Shaping an antibody interface against a ribonuclease P protein

The starting design was an antibody Fv that had no well-defined modelled position on its target, the ribonuclease P protein component from an unclassified Salinibacterium. All structures here were computed, so every effect on binding is a prediction rather than a measurement.

Target sequence: MRRGRRFTAPHCVVHIVNNERSQSVRFGFIVSKAVGNAVVRNRVRRRLRAAAAQLLPHVQSNVDIVVRALAGSEQAACTTLQAEIAEGIDRIVVKV

Starting design: VH: QVQLVQSEAEVKKPGSSVKVSCKASGGLSFLFAHSWVRQAPGQGLEWMGGIRPVSGRTNYAQKFQGRVTITADKSTSTAYMELSSLRSEDTAVYYCARDNNPFFRRPHNRFAYWGQGTLVTVSS VL: DIQMTQSPSSLSASVGDRVTITCRASQSVSNYLNWYQQKPGKAPKLLIYAASNLQSGVPSRFSGSGSGTDFTLTISSLQPEDFATYYCQQSSSLDFTFGQGTKVEIK

Structure prediction before any mutation:
């Protein structure tokens, strides 16, 4: 099993791992209590999901992408989070 | 659909610089690589370089290394190409073109979308 | 650099003719080969990508074939709007390179 690559952005950390069992791309989101209360965490999680949904068609198959929100991410616009996730994916070379 | 609109034609003196802009419309255009291709009068097509706007990564053709700078502004969906130390042989139409491959893959550099071209004339 | 050599440099043909243009790479480009059409004063238009895939909106009379070093663009029945210059382009390795072009003229 290959260990994933990671990219640390101002508001999130992006991990990308090849997934031998899947022919599709999967996004996972981690938003801990360090980000805020339940209302804040749910808002951040929704923004991350929305950002990732637009990227999904442009990511190669056979990868799992995990996005972990950092403290301060509650202040970031969806477009900011999307750009950071996209940069993480772009910097990590995924074999075809 | 995606449209690429370039800045207007320019007349420049030898030794100066030119900066050509390329504004992309259509959602998520900033996810794709943008390239610059030029064509001197009566000549063929010549790839100059490209940028991946999300990361700011650039590749420059060896011929232009040191003279060309390609940048992008994600907030305005605009790419820029600056060519310095202009000479008369730099007189050409400069095109921006957008790759249609996913941004994280090796660029296929199949140019599905092209700007209208910007004529740069270098003369004294 | 991978040099791309087109043949012929120009040709004259009549409407209805079958036209074949070849492109040779100085080393293998696998199937990373694209074809473009360009009319005077206009930007190039993508016709074929990955050697043989027809771009959306391109008429089916255009086809591409080949892999490795030898590639062919075929126009099965030339139409009046097909008089143009055609370019191949490799995207296998940097620096990406174009062939010198093939001008298709009215006979």
């Amino acid at each position: 099993m290959r260990r994933g690559r990671r990219f640390t952005a101002p508001h999130c950390v992006v991990h990308i791992v090849n997934n031998e069992r899947s022919q599709s791309v999967r996004f996972g989101f981690i938003v801990s209590k360090a980000v805020g209360n339940a209302v804040v965490r749910n808002r951040v999680r929704r923004r991350l999901r929305a950002a990732a949904a637009q990227l999904l068609p442009h990511v190669q198959s056979n990868v799992d992408i995990v996005v972990r929100a950092l403290a301060g991410s509650e202040q970031a616009a969806c477009t900011t989070l999307q750009a950071e996730i996209a940069e993480g994916i772009d910097r990590i070379v995924v074999k075809v | 659909q995606v449209q690429l609109v370039q800045s207007e034609a320019e007349v420049k003196k030898p030794g100066s610089s030119v900066k050509v802009s390329c504004k992309a419309s259509g959602g998520l255009s900033f996810l794709f690589a943008h390239s610059w291709v030029r064509q001197a009068p009566g000549q063929g097509l010549e790839w100059m370089g490209g940028i991946r706007p999300v990361s700011g990564r650039t590749n420059y053709a060896q011929k232009f290394q040191g003279r060309v700078t390609i940048t992008a502004d994600k907030s305005t969906s605009t790419a820029y190409m600056e060519l310095s130390s202009l000479r008369s042989e730099d007189t050409a139409v400069y095109y921006c073109a957008r790759d249609n491959n996913p941004f994280f893959r090796r660029p296929h550099n199949r140019f599905a979308y092209w700007g209208q071209g910007t004529l740069v004339t270098v003369s004294s | 650099d991978i040099q791309m050599t087109q043949s012929p440099s120009s040709l004259s043909a009549s409407v209805g003719d079958r036209v074949t243009i070849t492109c040779r790479a100085s080393q293998s480009v696998s199937n990373y080969l694209n074809w473009y059409q360009q009319k005077p004063g206009k930007a190039p238009k993508l016709l074929i990508y990955a050697a043989s895939n027809l771009q959306s909106g391109v008429p089916s009379r255009f086809s591409g074939s080949g892999s490795g070093t030898d590639f062919t663009l075929t126009i099965s029945s030339l139409q009046p709007e097909d008089f143009a210059t055609y370019y191949c382009q490799q995207s296998s390795s940097l620096d990406f390179t174009f062939g010198q072009g093939t001008k298709v003229e009215i006979k």

Antibody residues are labelled heavy or light and numbered sequentially along each chain, not by an antibody numbering scheme. Residues without either label belong to the target.

The first step combined heavy F32Q, in CDR-H1, with light L94T, in CDR-L3, and predicted affinity rose. The antibody now settled into a defined pose, although neither new residue kept a steady contact with the target. Both edits exchanged a hydrophobic side chain for a polar one, but direct contacts did not explain the gain. This variant became the current lead.

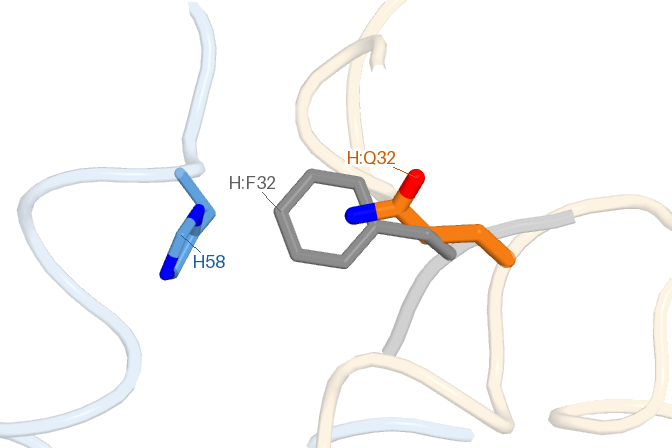
Heavy F32Q near target H58, with the old side chain in gray, the new one in orange and the target in blue. Only one of the repeated predictions is pictured each time, with dashes for its possible hydrogen bonds; the discussion ignores those that don't recur across predictions.

Heavy F104L and light T94N came next and were predicted to impair binding. Heavy F104, in CDR-H3, had rested against L55, H58, V59, A86, I89 and D90, a partly hydrophobic patch formed mostly by helices. The variant had no reliable pose. Leucine may have covered this patch less well than the broad ring, though the edit at the non-contacting light position could also have contributed.

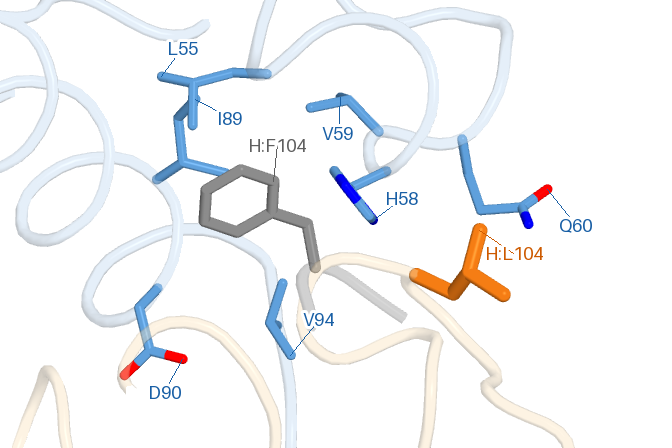
Heavy F104L with target L55, H58, V59, I89 and D90.

With heavy L31F and S55I, predicted affinity fell sharply. Heavy L31 had made no lasting contact, but heavy S55, in CDR-H2, had hydrogen bonded to D90 and met R91 through packing and a backbone hydrogen bond. Isoleucine is bulkier and has no hydroxyl to offer a carboxylate, which may be why the antibody could no longer be placed with confidence.

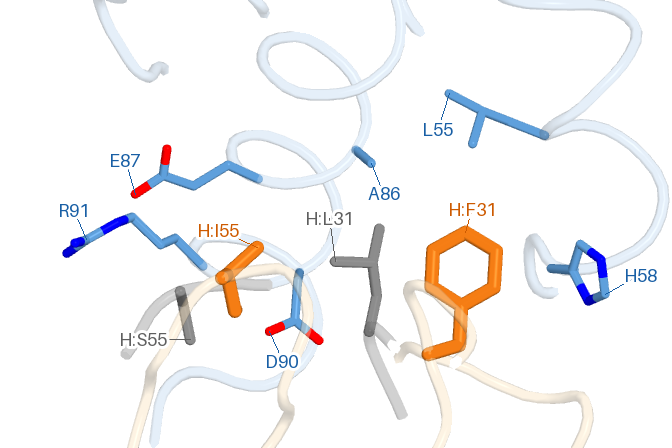
Heavy S55I and L31F with target L55, H58, D90 and R91.

The fourth step, heavy L31V with F103L, scored below the current lead. Heavy F103 had lain against L55 and H58, while heavy L31 had no steady partner. Both side chains became smaller and the pose became uncertain, leaving no new contacts to show which edit was responsible.

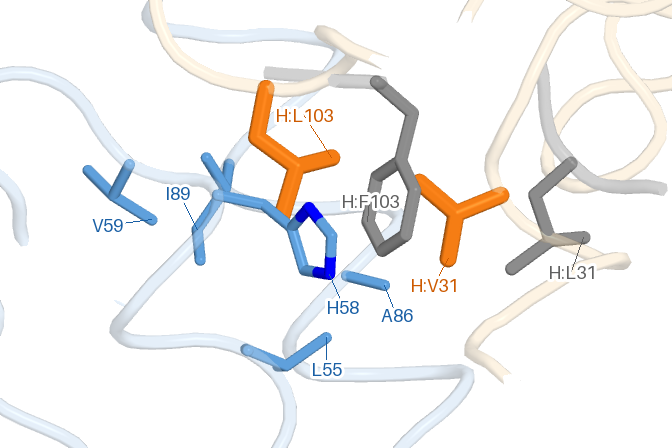
Heavy F103L and L31V with target L55, H58, V59, A86 and I89.

A variant carrying heavy R52L and F103I was predicted to bind far more weakly. Heavy R52 had formed a salt bridge with D90 and leaned on V94. Leucine cannot supply that charge, and the other edit removed the ring that had touched L55 and H58. Either loss could have contributed to the failure to find a settled pose.

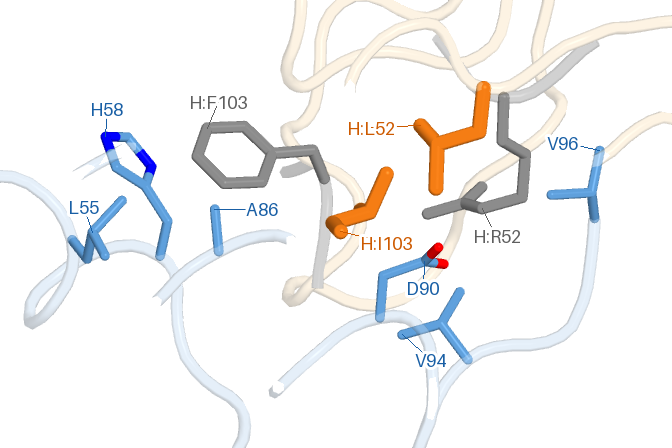
Heavy F103I and R52L with target L55, H58, D90 and V94.

The sixth step paired heavy F103L with F111L and was predicted to improve binding. Heavy L103 kept the contact with H58 but gave up L55, and heavy position 111 had no steady target contact before or after. Heavy R57 also came close to the like-charged R91, normally an unfavorable arrangement, so the contacts offered no clear reason for the gain. Set beside the fourth step, this showed that one edit could appear in both a loss and a gain, depending on its partner. Both edits entered the current lead.

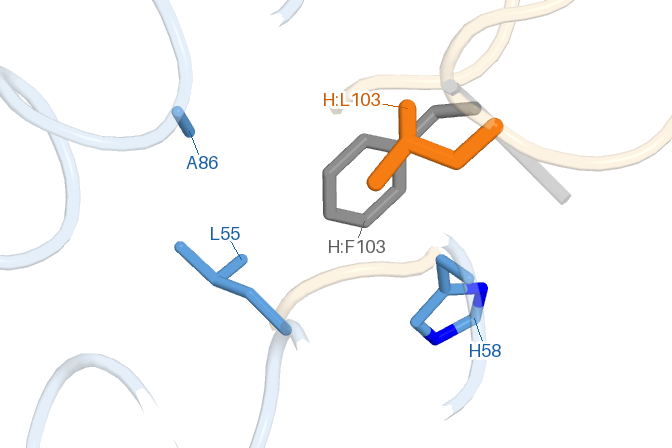
Heavy F103L with target L55, H58 and A86.

Heavy F104S together with R106N scored far below that lead. Serine removed the ring that had spanned the patch around V59 and I89, while asparagine replaced an arginine that had only grazed V94. No dependable pose remained. Lost hydrophobic packing was a plausible cause in this combination, although the loop had also lost a positive charge.

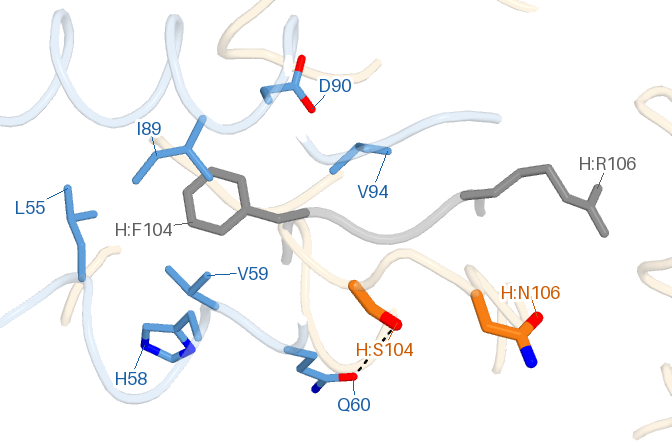
Heavy F104S and R106N with target L55, H58, V59, I89 and V94.

In the eighth step, heavy Q32Y accompanied F104S, and predicted affinity rose. The pose shifted. Heavy Y32 packed against H58 and hydrogen bonded to it, where glutamine had made no steady contact. Heavy S104 lacked the ring's broad packing and merely brushed Q60, S61, V93, V94 and K95. Heavy L31 gained L55 and H58, and heavy V54 gained E87, while heavy L28 let go of Q54 and L55.

Heavy L103 stopped packing against H58 and now lay on V59, I89, D90 and V94, with backbone-to-backbone hydrogen bonds to H58 and Q60. It thus covered part of the surface the ring had vacated. This rearrangement may explain why serine was tolerated here, unlike in the previous step, though neither edit was tested alone. Both were carried forward.

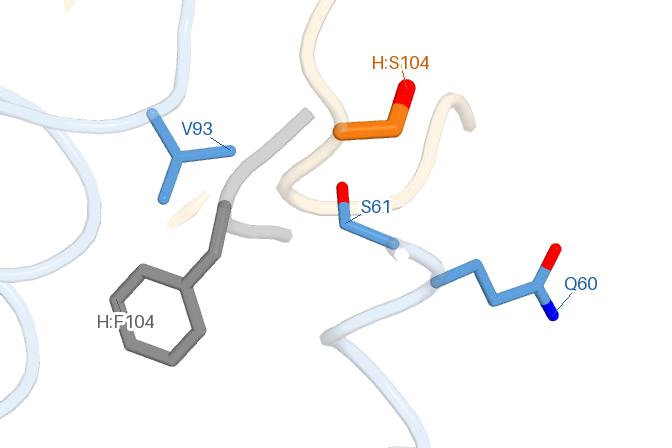
Heavy F104S with target Q60, S61 and V93, the old binder laid onto the new pose.

Heavy S55G and P107S were predicted to impair binding severely. Glycine lost the serine's hydrogen bonds to D90 and R91 and only skimmed E87 and R91, while heavy S107 lost the proline's packing against V94. Heavy L28 regained Q54, but heavy R52 slipped off V94, heavy L103 left D90, and heavy R105 lost its backbone bond with K95. Both edits allow more backbone freedom, so looser loops may have spread the damage.

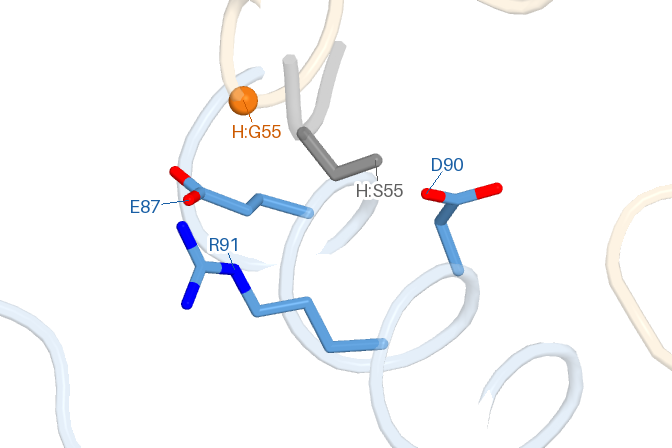
Heavy S55G with target E87, D90 and R91.

The tenth step introduced heavy F30L and P102I, and predicted affinity fell. The faint contacts of heavy F30 with Q82 and A86 disappeared. Heavy P102 had sat against H58 and Q60, whereas isoleucine made only glancing contact with H58, D90 and V94. A new hydrogen bond from heavy N101 to Q60 was apparently too little compensation. A bulky, branched residue may have fitted this part of CDR-H3 poorly.

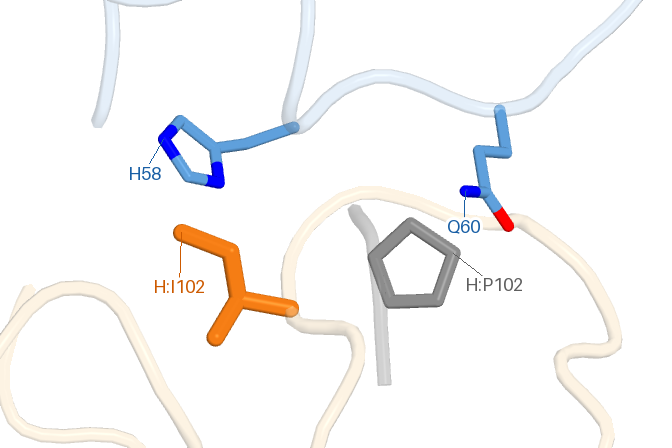
Heavy P102I with target H58 and Q60.

With heavy L103D and S104N, the antibody was predicted to bind much more weakly. Heavy S104 had touched the target only lightly, but heavy L103 had nestled against V59, I89 and V94, right beside D90. Aspartate there would put a negative charge on a hydrophobic surface next to another carboxylate, a likely reason that the variant had no clear pose.

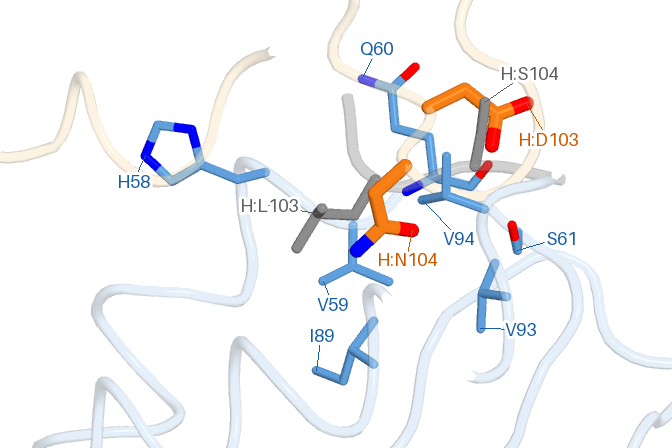
Heavy L103D and S104N with target V59, Q60, I89 and V94, the variant laid onto the earlier design's pose.

Heavy V54T and R57F, both in CDR-H2, scored below the current lead. Threonine stayed against D90 and added a hydrogen bond to it, but lost the valine's contacts with A86 and E87. Phenylalanine preserved the arginine's packing against V96 while giving up its salt bridge to D90 and its hydrogen bonds to the backbone of D90 and V94. The new bond apparently did not repay those losses.

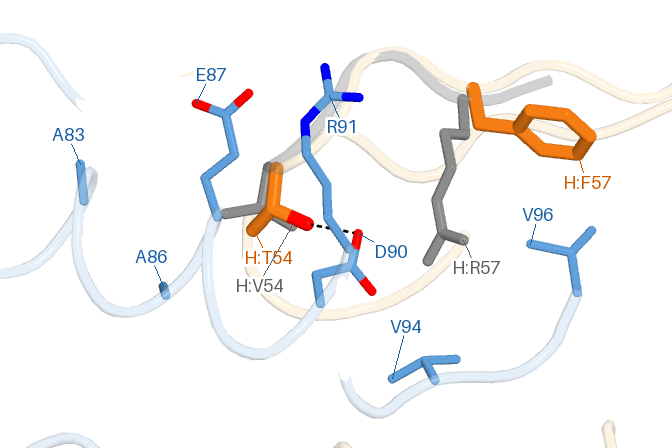
Heavy V54T and R57F with target A86, E87, D90, V94 and V96.

The thirteenth step made heavy V54K and R57K, and predicted affinity dropped steeply. The antibody no longer had a defined placement. Lysine kept the charge at heavy position 57, but it cannot reproduce the flat array of hydrogen bond donors that arginine had presented to D90 and V94. At heavy position 54, a long charged chain may also have disrupted the valine's compact fit against the helix.

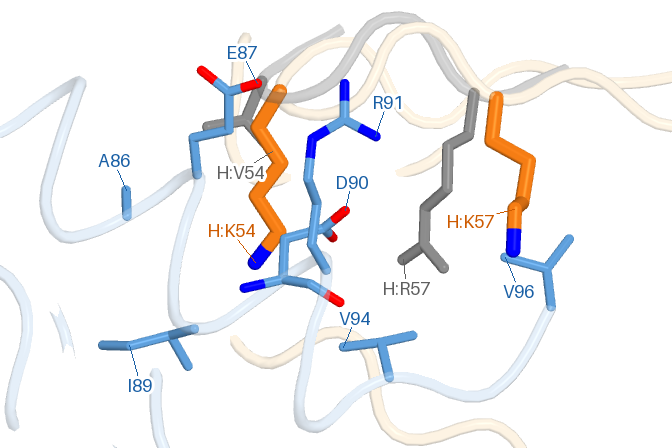
Heavy V54K and R57K with target A86, E87, D90 and R91, the variant laid onto the earlier design's pose.

Heavy R52Y with R105E was predicted to weaken binding greatly. Tyrosine could not keep the salt bridge from heavy R52 to D90. Heavy R105 had hydrogen bonded to N18 and made backbone hydrogen bonds with S61 and K95, and glutamate shortened that side chain and reversed its charge. No convincing pose emerged, and the cost could not be divided between the edits.

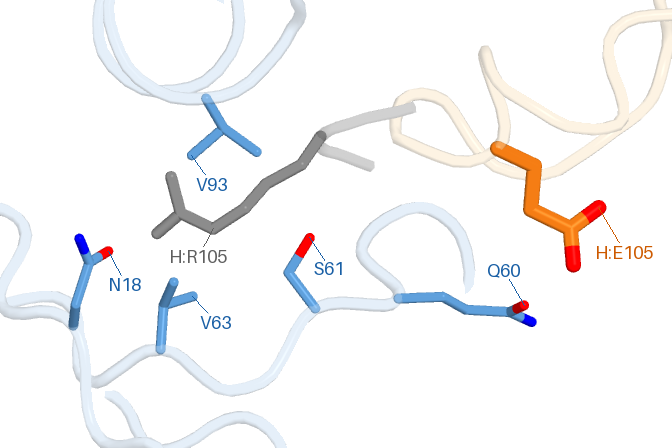
Heavy R105E with target N18, Q60, S61, V63 and V93, the variant laid onto the earlier design's pose.

The pairing of heavy L103I and R105M scored far below the current lead. Isoleucine retained V59, I89 and the backbone bond with H58, but lost the bond with Q60 and the packing against D90 and V94. Methionine rested on Q60 without the arginine's bonds to N18, S61 and K95, while heavy S104 picked up V59. The lost bonds suggested that side chains here mattered partly by positioning the loop's backbone.

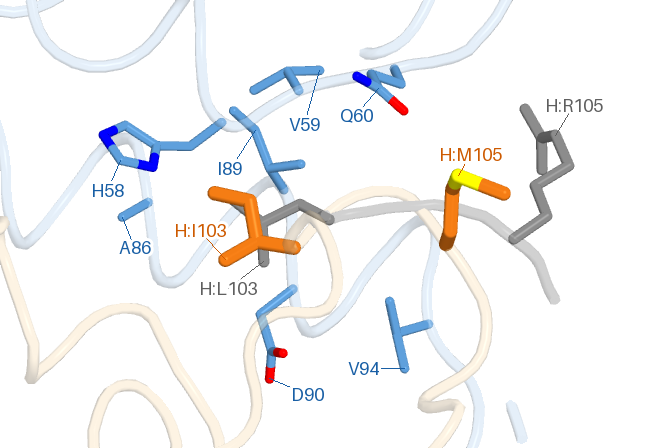
Heavy L103I and R105M with target H58, V59, Q60, I89, D90 and V94.

With heavy L31I and P102G, the antibody was predicted to bind more tightly. The edited residues themselves touched less: isoleucine kept H58 but lost L55, and glycine only brushed H58 and V94 where proline had packed against H58 and Q60. Heavy Y32 also stopped packing against H58, though its hydrogen bond remained. Elsewhere, heavy F30 settled onto A83 and A86, and heavy L103 reached A86. Glycine may have allowed an adjustment that isoleucine at heavy position 102 had not, but its effect was not isolated. Both edits were kept.

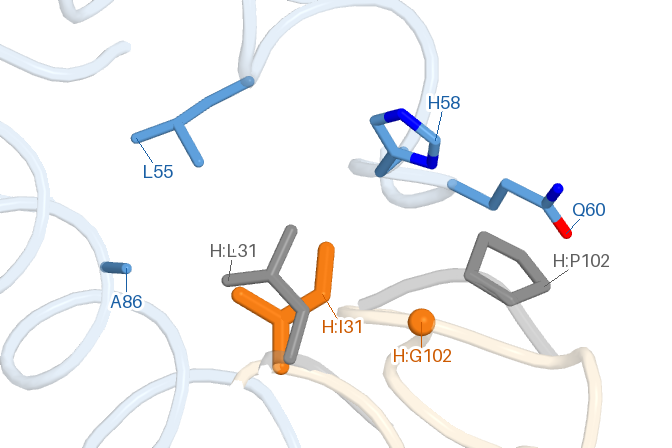
Heavy L31I and P102G with target L55, H58, Q60 and A86.

That variant was the best overall, with a confidently modelled interface and a predicted affinity far above that of the start. It carried heavy L31I, F32Y (by way of glutamine), P102G, F103L, F104S and F111L, together with light L94T.

Final design: VH: QVQLVQSEAEVKKPGSSVKVSCKASGGLSFIYAHSWVRQAPGQGLEWMGGIRPVSGRTNYAQKFQGRVTITADKSTSTAYMELSSLRSEDTAVYYCARDNNGLSRRPHNRLAYWGQGTLVTVSS VL: DIQMTQSPSSLSASVGDRVTITCRASQSVSNYLNWYQQKPGKAPKLLIYAASNLQSGVPSRFSGSGSGTDFTLTISSLQPEDFATYYCQQSSSTDFTFGQGTKVEIK

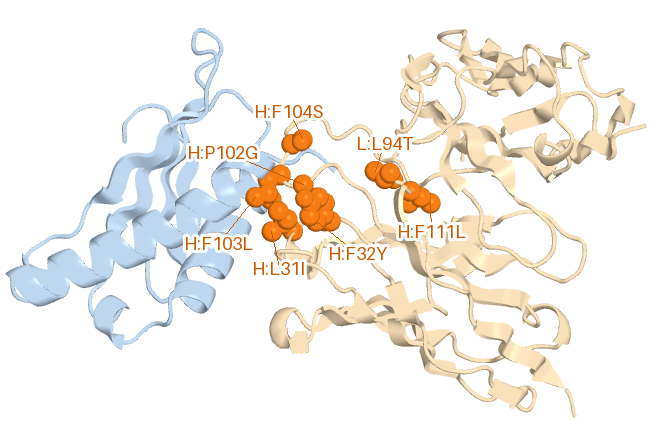
The whole final complex, with the target in pale blue, the binder in pale orange and the side chains that differ from the start as orange spheres.

Taken together, the predictions favored a heavy-chain interface that combined polar bonds around D90 with hydrophobic packing beside it. In CDR-H2, that meant arginines at heavy 52 and 57 for salt bridges to D90, a small hydroxyl side chain at heavy 55 to hydrogen bond with it, and a compact nonpolar valine at heavy 54 against A86 and E87.

In CDR-H3, they favored leucine at heavy 103 on V59, A86, I89 and V94, with its backbone bonded to H58 and Q60. Arginine at heavy 105 reached N18 and the backbone of K95, and proline at heavy 107 lay against V94. In CDR-H1, a ring at heavy 30 covered A83 and A86, while aliphatic residues at heavy 28 and 31 and a hydrogen-bonding tyrosine at heavy 32 met H58. Small residues at heavy 102 and 104 were favored in particular company, glycine alongside heavy L31I and serine alongside heavy Q32Y in the shifted pose.

The predictions argued against replacing the arginines at heavy 52, 57 and 105, removing the hydroxyl at heavy 55, or putting charge at heavy 54 or 103. Variants with isoleucine at heavy 102 or 103 also fared poorly. Because the edits always came in pairs, these preferences were inferences from combinations and their modelled contacts.